Our target was the bacterial ribonuclease P protein component: MKETLGPQERIRRTQEFGFLYKNGIRFRGRYFTLVYLENKLPFSRLGVVASRKVGRAVARNRAKRRMRDLFRRNKACLPFYADVVAIARKEAAEVPMAELREDFLGGLRSLRKERRTR

Our starting binder was this antibody Fv: VH: EVQLVESGGGLVQPGGSLRLSCAASGFTFDDFEMNWVRQAPGKGLEWVGEIGMSILGGTTHYAESVKGRFTISRDDSKNSLYLQMNSLKTEDTAVYYCARDRFWGIDDDDKEGGLDPWGQGTTVTVSS VL: DIVMTQTPLSLSVTPGQPASISCKSSQSLLHDNGNTLLNWVLQKPGQSPQRLIYEVSNRASGVPDRFSGSGSGTDFTLKISRVEAEDVGVYYCMQSRNGGTFGQGTKLEIK

Folding the sequences together gives this model.
Amino acid sequence: MKETLGPQERIRRTQEFGFLYKNGIRFRGRYFTLVYLENKLPFSRLGVVASRKVGRAVARNRAKRRMRDLFRRNKACLPFYADVVAIARKEAAEVPMAELREDFLGGLRSLRKERRTR
Amino acid sequence: EVQLVESGGGLVQPGGSLRLSCAASGFTFDDFEMNWVRQAPGKGLEWVGEIGMSILGGTTHYAESVKGRFTISRDDSKNSLYLQMNSLKTEDTAVYYCARDRFWGIDDDDKEGGLDPWGQGTTVTVSS
Amino acid sequence: DIVMTQTPLSLSVTPGQPASISCKSSQSLLHDNGNTLLNWVLQKPGQSPQRLIYEVSNRASGVPDRFSGSGSGTDFTLKISRVEAEDVGVYYCMQSRNGGTFGQGTKLEIK
Repeated sequence: MKETLGPQERIRRTQEFGFLYKNGIRFRGRYFTLVYLENKLPFSRLGVVASRKVGRAVARNRAKRRMRDLFRRNKACLPFYADVVAIARKEAAEVPMAELREDFLGGLRSLRKERRTR
Repeated sequence: EVQLVESGGGLVQPGGSLRLSCAASGFTFDDFEMNWVRQAPGKGLEWVGEIGMSILGGTTHYAESVKGRFTISRDDSKNSLYLQMNSLKTEDTAVYYCARDRFWGIDDDDKEGGLDPWGQGTTVTVSS
Repeated sequence: DIVMTQTPLSLSVTPGQPASISCKSSQSLLHDNGNTLLNWVLQKPGQSPQRLIYEVSNRASGVPDRFSGSGSGTDFTLKISRVEAEDVGVYYCMQSRNGGTFGQGTKLEIK
């Protein structure tokens, strides 16, 4: 299993972000929110966002790198192939990596194909 | 204090152009979708359009009545929302409000919905 | 486009009596993400609109509990259990599932 995140495994186009954000299933973690849908590709894809709430560009880039790294190393834990947008909370750049990792793994393991009816 | 303040309204002739501004304060503007809504004299509310968060693509949608003539934009560094109105018609005469969408935001502490807050409005009169 | 239809368009109520406003959408407002994106907005005389109820039944902060929303799919209702003088204004339902659309408004007056 590769622990790389190639160009085709990244969500980059604006309309893909918008579509997924408006239509995806949400998981609220302590340090991030995931918005996702099952895809029909032979791999999962990741988009990462960090607003000014996270901080200046350095902090935002750190939060993005940390979440990309966690996804790259743990995408084999996903129960199915999904398009995932990870939205950093303000603490995501600064919280200890061990805490971020536990939170992120919890999110990835909780993915489901469909919403609960309630 | 969470606030939205519209400006830039005025009198303009049919076929003219006008640019409205909406200044936001008291919240992380970047994290929310924004809307323009108008109200013609003595009439009900009419949705004009929306703009998404820049970080998620900044996608715009417009009411059919203004599509092709109006352009919504935002400048997150200035906490400002804009409405560029071209080819104005007398039917565009209205009070124009900006409003924050509480549902389509990425603020992780905001678990609400609906449009809140609304600005006080700015009046556009299109008349010869 | 999703069309929103309110009834009645005008309502005159004796203080202390209940009021009910119906809103019907031309399409289901249930979003694929599980939320029903129907809101109620109040515009009091001479004021900007203000949020009243979001996602069918959630009262906005500061809204008295005499206001309640209900419904699903395409049929929605706003109820006021006991109308008070400060409730005067125009009530709009609004969908935000696909862009935005307001109903025509219901003007509430006191007898």

The site centred on a target helix bearing F17, Y21 and K22, beside the nonpolar strand residues V49 and I87, with positively charged R52, K53 and R89 nearby. Binder residues carry a heavy-chain or light-chain label and are numbered sequentially along each chain; unlabelled residues are the target's. Every structure and outcome here was a prediction, with no experiment behind it. Each trial was compared with the parent, the best design up to then.

Trial 1 made heavy-chain F103W+D108F in CDR-H3. The old phenylalanine had grazed Y21 and R26, and the aspartate had rested against R89 in a salt bridge. The pair came out ahead in the prediction and became the parent. The tryptophan lay against R26 with a backbone hydrogen bond, and the new phenylalanine made a backbone hydrogen bond to R28. Heavy-chain I55 left A50, while heavy-chain D107 took over the bridge to R89, perhaps offsetting the lost charge. Neither swap could be credited alone.

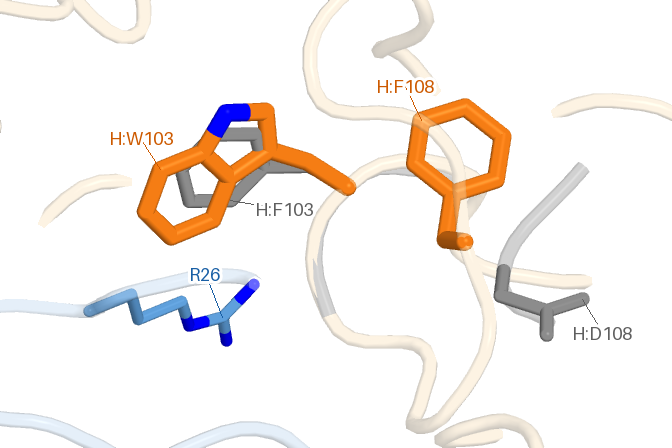
Heavy-chain F103W+D108F is shown near target R26, with old side chains gray, new ones orange and target residues blue. These views use one predicted model apiece and draw its polar contacts as dashes; some don't hold up in repeat predictions, and the text doesn't count them.

Trial 2 combined heavy-chain M53Y + light-chain T36E. The methionine had leaned on Y21, while the threonine had no lasting target contact. This variant fell far behind in the prediction. No reliable pose emerged, so contacts could not explain the loss or assign it to either swap.

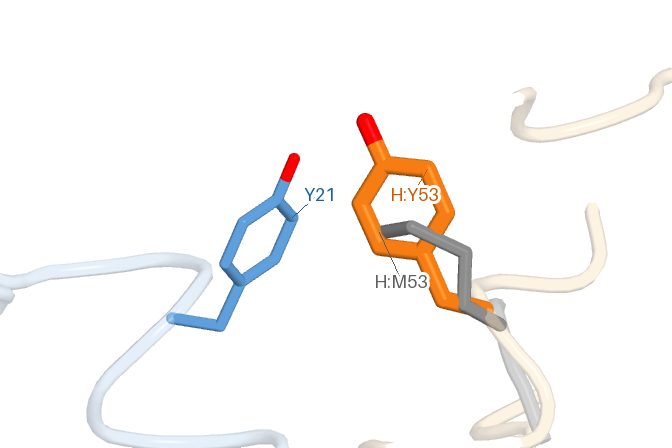
Heavy-chain M53Y is overlaid on the parent's pose beside target Y21.

In trial 3, the swap was light-chain T36Q, at that same CDR-L1 threonine without a steady partner. It underperformed badly in silico. The glutamine found no partner either. Light-chain N33 gained a hydrogen bond to the G24 backbone, and heavy-chain L56 lost its backbone bond with G18, so the cost was probably indirect.

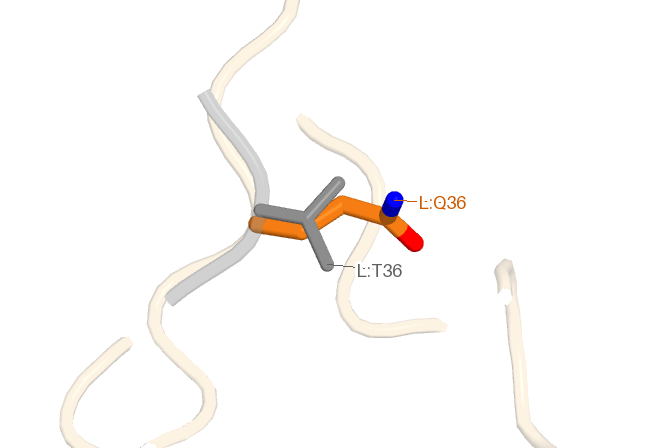
Light-chain T36Q is shown with no target residue near enough to draw.

Trial 4 tested heavy-chain W104Q. The tryptophan had covered Y21 and K22 and made a backbone hydrogen bond to Y21. The swap came out behind in the prediction. Glutamine hydrogen-bonded to R26 instead, and its neighbours traded contacts: heavy-chain I106 exchanged I87 for S51, heavy-chain W103 lost its bond to R26, and heavy-chain D107 its bridge to R89. The broad ring probably helped seat CDR-H3 against the helix.

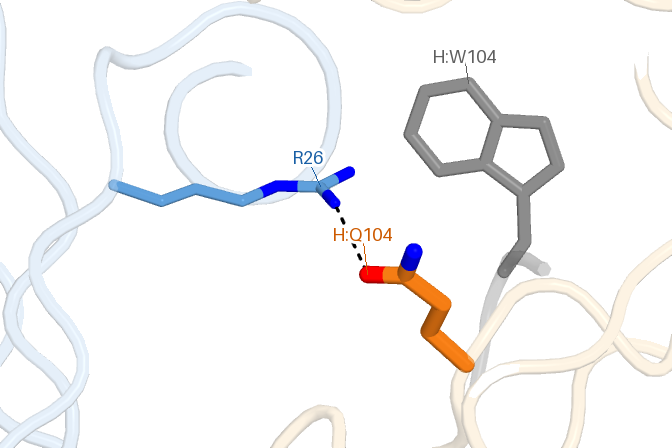
Heavy-chain W104Q appears with target R26.

Trial 5, heavy-chain E33D, shortened a CDR-H1 glutamate that had formed a salt bridge with K22. The prediction put it far behind the parent. The complex could not be placed with confidence, leaving the cause unclear, but keeping the charge was evidently not enough.

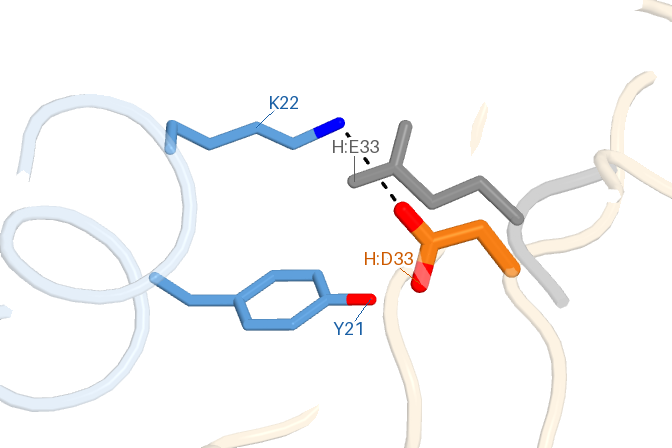
Heavy-chain E33D is drawn with target Y21 and K22.

Trial 6 made heavy-chain W104R+D107P, replacing the tryptophan on Y21 and K22 and the aspartate bridging K53 and R89. In silico, it underperformed by a wide margin. There was no dependable pose to inspect. Adding positive charge and removing an acid plausibly suited this basic surface poorly, and proline may have distorted the loop.

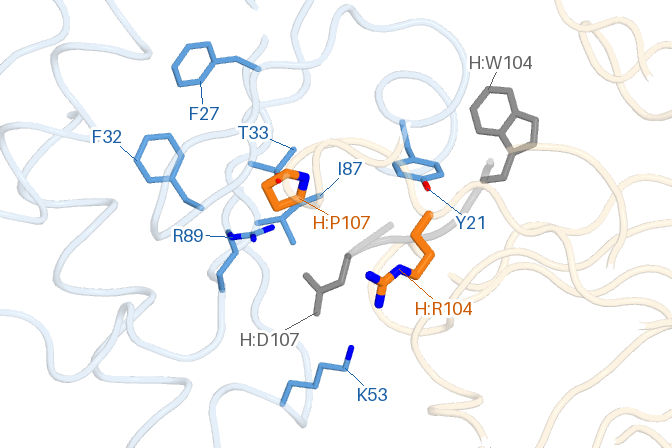
Heavy-chain W104R+D107P is overlaid on the parent's pose, with target residues including Y21, K53, I87 and R89.

Trial 7 was light-chain G34A, at a CDR-L1 glycine that had only brushed R116 and R118. It outperformed the parent in silico and was carried forward. Alanine made no persistent target contact, and heavy-chain F108 lost its backbone bond to R28, so the contacts did not explain the gain. Alanine may simply have steadied the loop.

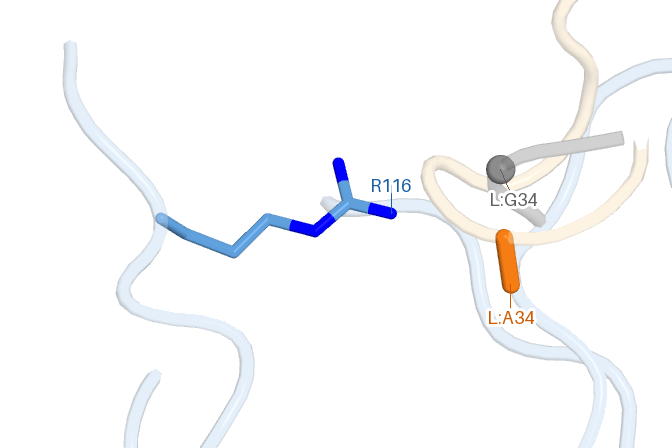
Light-chain G34A is shown near target R116.

Trial 8 introduced heavy-chain G57N in CDR-H2, where glycine had shared a backbone-to-backbone hydrogen bond with T14. It came out far behind in the prediction. Asparagine touched T14 and hydrogen-bonded to it, but the pairing of backbones was gone. That close approach probably depended on glycine's small size or flexibility.

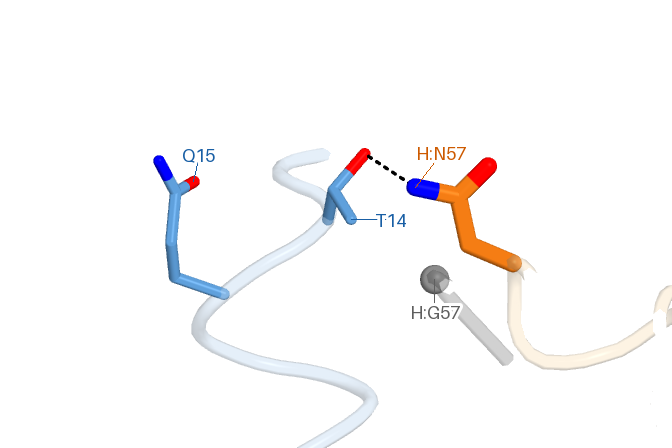
Heavy-chain G57N appears beside target T14 and Q15.

In trial 9, heavy-chain I106W enlarged a CDR-H3 residue nestled against Y21 and I87. The variant underperformed heavily in silico. Tryptophan reached V49 and I87, and the pose shifted. The salt bridges from heavy-chain D31 to K53 and heavy-chain E33 to K22 broke, and heavy-chain I55 left S51. The ring was probably too large for the space.

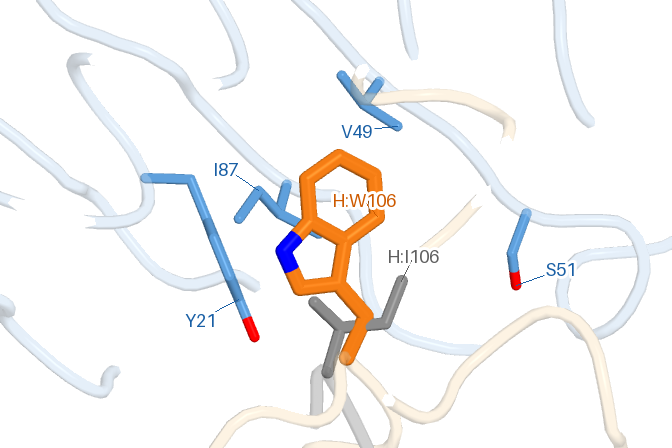
Heavy-chain I106W is drawn among target Y21, V49, S51 and I87.

Trial 10 made heavy-chain G57L, again at the glycine paired with the T14 backbone. The prediction left it far behind. Leucine rested on T14 without the backbone bond. With polar and nonpolar replacements faring alike, having a side chain at all seemed the likely problem.

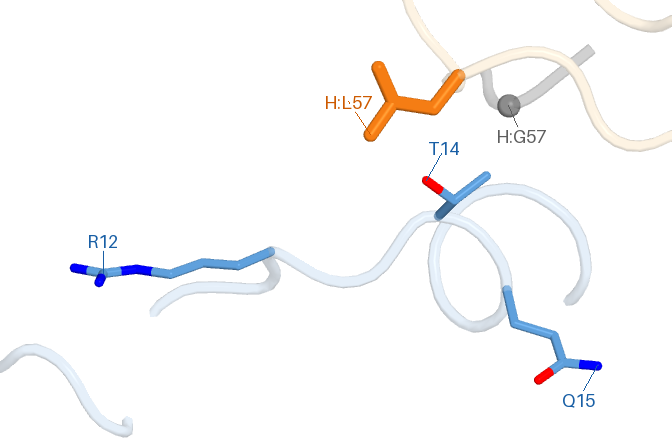
Heavy-chain G57L is shown with target R12, T14 and Q15.

Trial 11, heavy-chain D107Y+D109T, replaced aspartates that in this parent bridged to K53 and R89, respectively. The pair underperformed in silico. Tyrosine hydrogen-bonded to S51 and the A88 backbone and lay against R89, while threonine only skimmed R28. These contacts apparently did not repay the lost charge pairing.

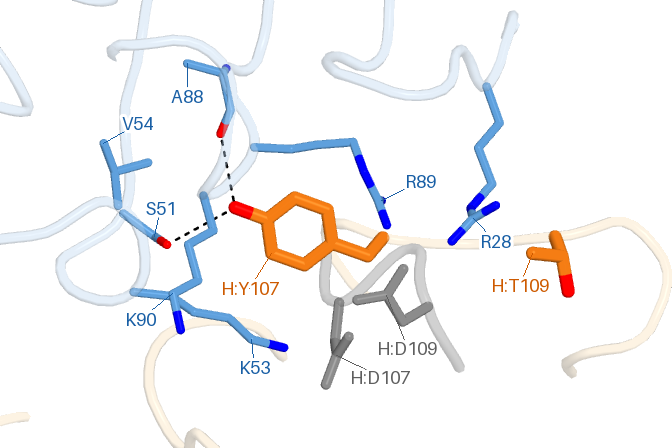
Heavy-chain D107Y+D109T appears with target residues including R28, S51, K53, A88 and R89.

Trial 12 tested heavy-chain E33L, at the glutamate that bridged to K22. It came out ahead in the prediction and became the parent. Leucine scarcely reached K22, which still had heavy-chain E50 as a partner. Given the aspartate result, this position may have preferred nonpolar bulk to a redundant charge, especially one held near the backbone, though the target contacts did not establish that.

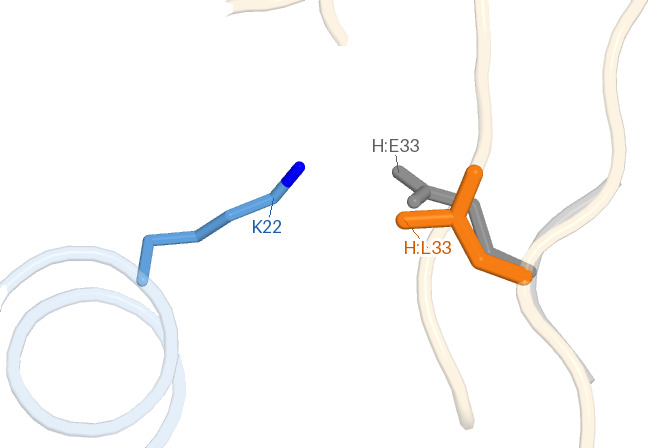
Heavy-chain E33L is drawn beside target K22.

Trial 13 combined heavy-chain D31L + light-chain N33D. The old aspartate had a salt bridge with K53, and the asparagine a hydrogen bond to E114. The combination greatly underperformed in silico. Leucine lay against K53, and the new aspartate lost touch with E114, perhaps through charge repulsion. Heavy-chain D109 picked up a bridge to K53, but heavy-chain T28 left that lysine and heavy-chain L56 left I87.

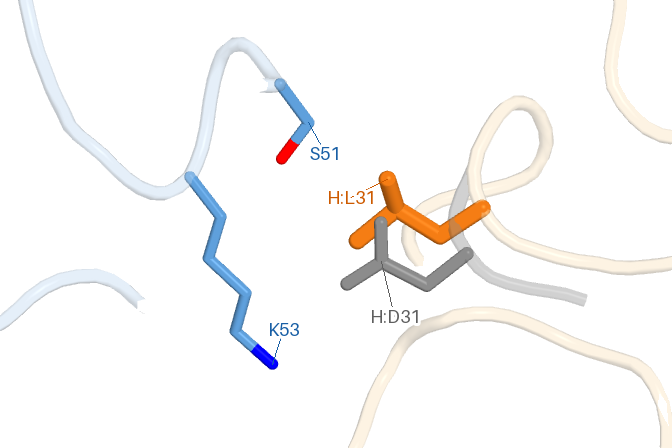
Heavy-chain D31L is shown with target S51 and K53.

Trial 14 changed the same partners of K53 and E114, with heavy-chain D31W + light-chain N33H. This landed far behind in the prediction. Tryptophan hydrogen-bonded to S51 and leaned on K53, while histidine touched E114 without a hydrogen bond. Heavy-chain D107 also lost its bridge to K53, suggesting that packing was a poor substitute for acids around this lysine, although either swap could have contributed.

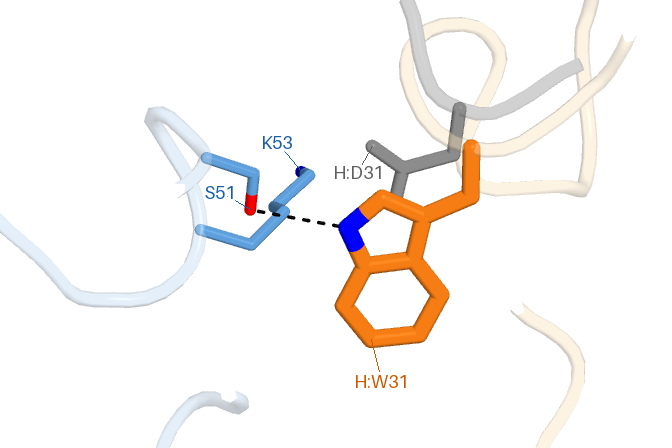
Heavy-chain D31W appears beside target S51 and K53.

Trial 15 was heavy-chain D30F, at the CDR-H1 aspartate paired with R52. In the prediction, it came out behind. The ring lay against R52, while heavy-chain I55 lost S51 and light-chain N33 lost its bond to E114. The arginine seemed better served by an opposite charge than by an aromatic face.

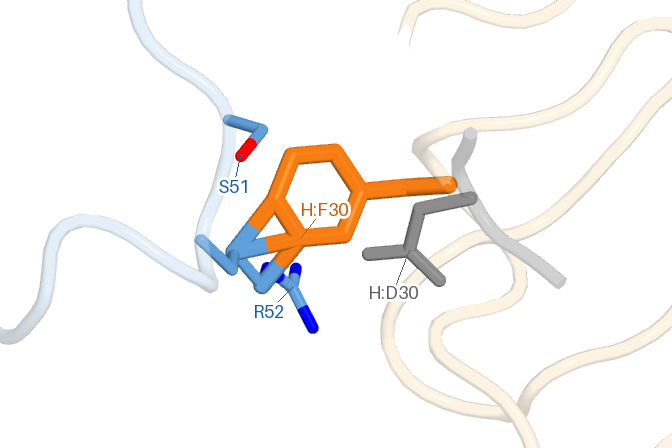
Heavy-chain D30F is drawn with target S51 and R52.

Trial 16 made heavy-chain L56Q. This CDR-H2 leucine had sat among F17, Y21 and I87, its backbone bonded to that of G18. The swap underperformed severely in silico. Glutamine touched only G18 and Y21. Heavy-chain D31 gained a hydrogen bond to S51, but heavy-chain E50 lost its bridge to K22, and heavy-chain T28 and I55 lost their packing on K53 and S51. A polar amide probably fitted this greasy patch poorly.

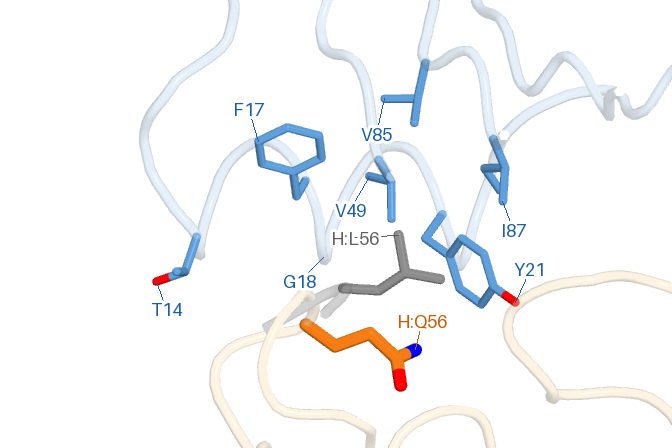
Heavy-chain L56Q is shown among target residues including F17, G18, Y21 and I87.

Trial 17 tested heavy-chain D30T+F108W. The aspartate had bridged to R52, and the phenylalanine had nestled against T33, I87 and R89. The pair came out far behind in the prediction. Threonine hardly reached R52, and tryptophan only grazed R28 and R89. Heavy-chain D107 gained packing on K53, while heavy-chain I55 left S51. Both the missing bridge and the unseated ring may have mattered.

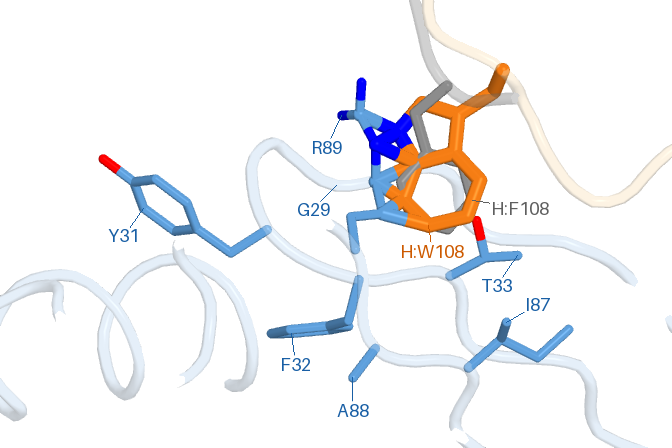
Heavy-chain F108W appears with target residues including T33, I87 and R89.

The best design overall was therefore the parent from trial 12, carrying heavy-chain E33L+F103W+D108F and light-chain G34A. It far outperformed the starting design in silico, with a confidently predicted interface.

Its sequence was: VH: EVQLVESGGGLVQPGGSLRLSCAASGFTFDDFLMNWVRQAPGKGLEWVGEIGMSILGGTTHYAESVKGRFTISRDDSKNSLYLQMNSLKTEDTAVYYCARDRWWGIDFDDKEGGLDPWGQGTTVTVSS VL: DIVMTQTPLSLSVTPGQPASISCKSSQSLLHDNANTLLNWVLQKPGQSPQRLIYEVSNRASGVPDRFSGSGSGTDFTLKISRVEAEDVGVYYCMQSRNGGTFGQGTKLEIK

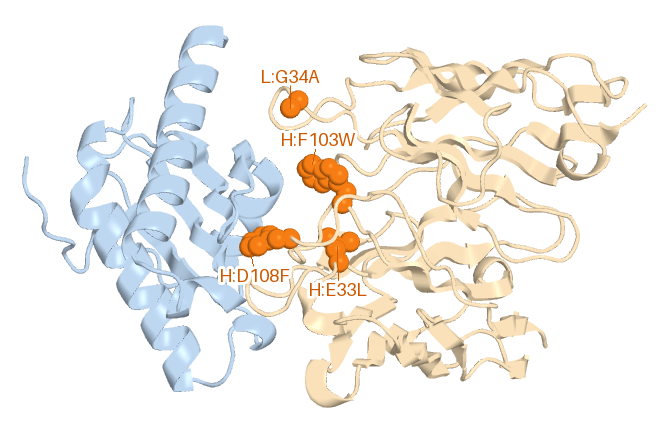
The whole final complex shows the target in pale blue, the binder in pale orange and the side chains changed from the start as orange spheres.

So what did this target want? At the centre, the predictions favored closely fitted nonpolar side chains around Y21 and I87: leucine at heavy-chain 56, tryptophan at heavy-chain 104 and isoleucine at heavy-chain 106. Heavy-chain W103 and F108, favored as a pair, extended that surface to R26, T33 and R89. Around it, they favored aspartates at heavy-chain 30, 31, 107 and 109 facing R52, K53 and R89, though only the first was tested alone. With heavy-chain E50 serving K22, leucine was preferred to either acid at heavy-chain 33.

Small residues counted too: glycine at heavy-chain 57, alanine at light-chain 34 and threonine at light-chain 36. The changes to avoid, by these predictions, were polar or oversized groups in the nonpolar centre, a side chain where the backbone met T14, and trading the outer salt bridges for packing.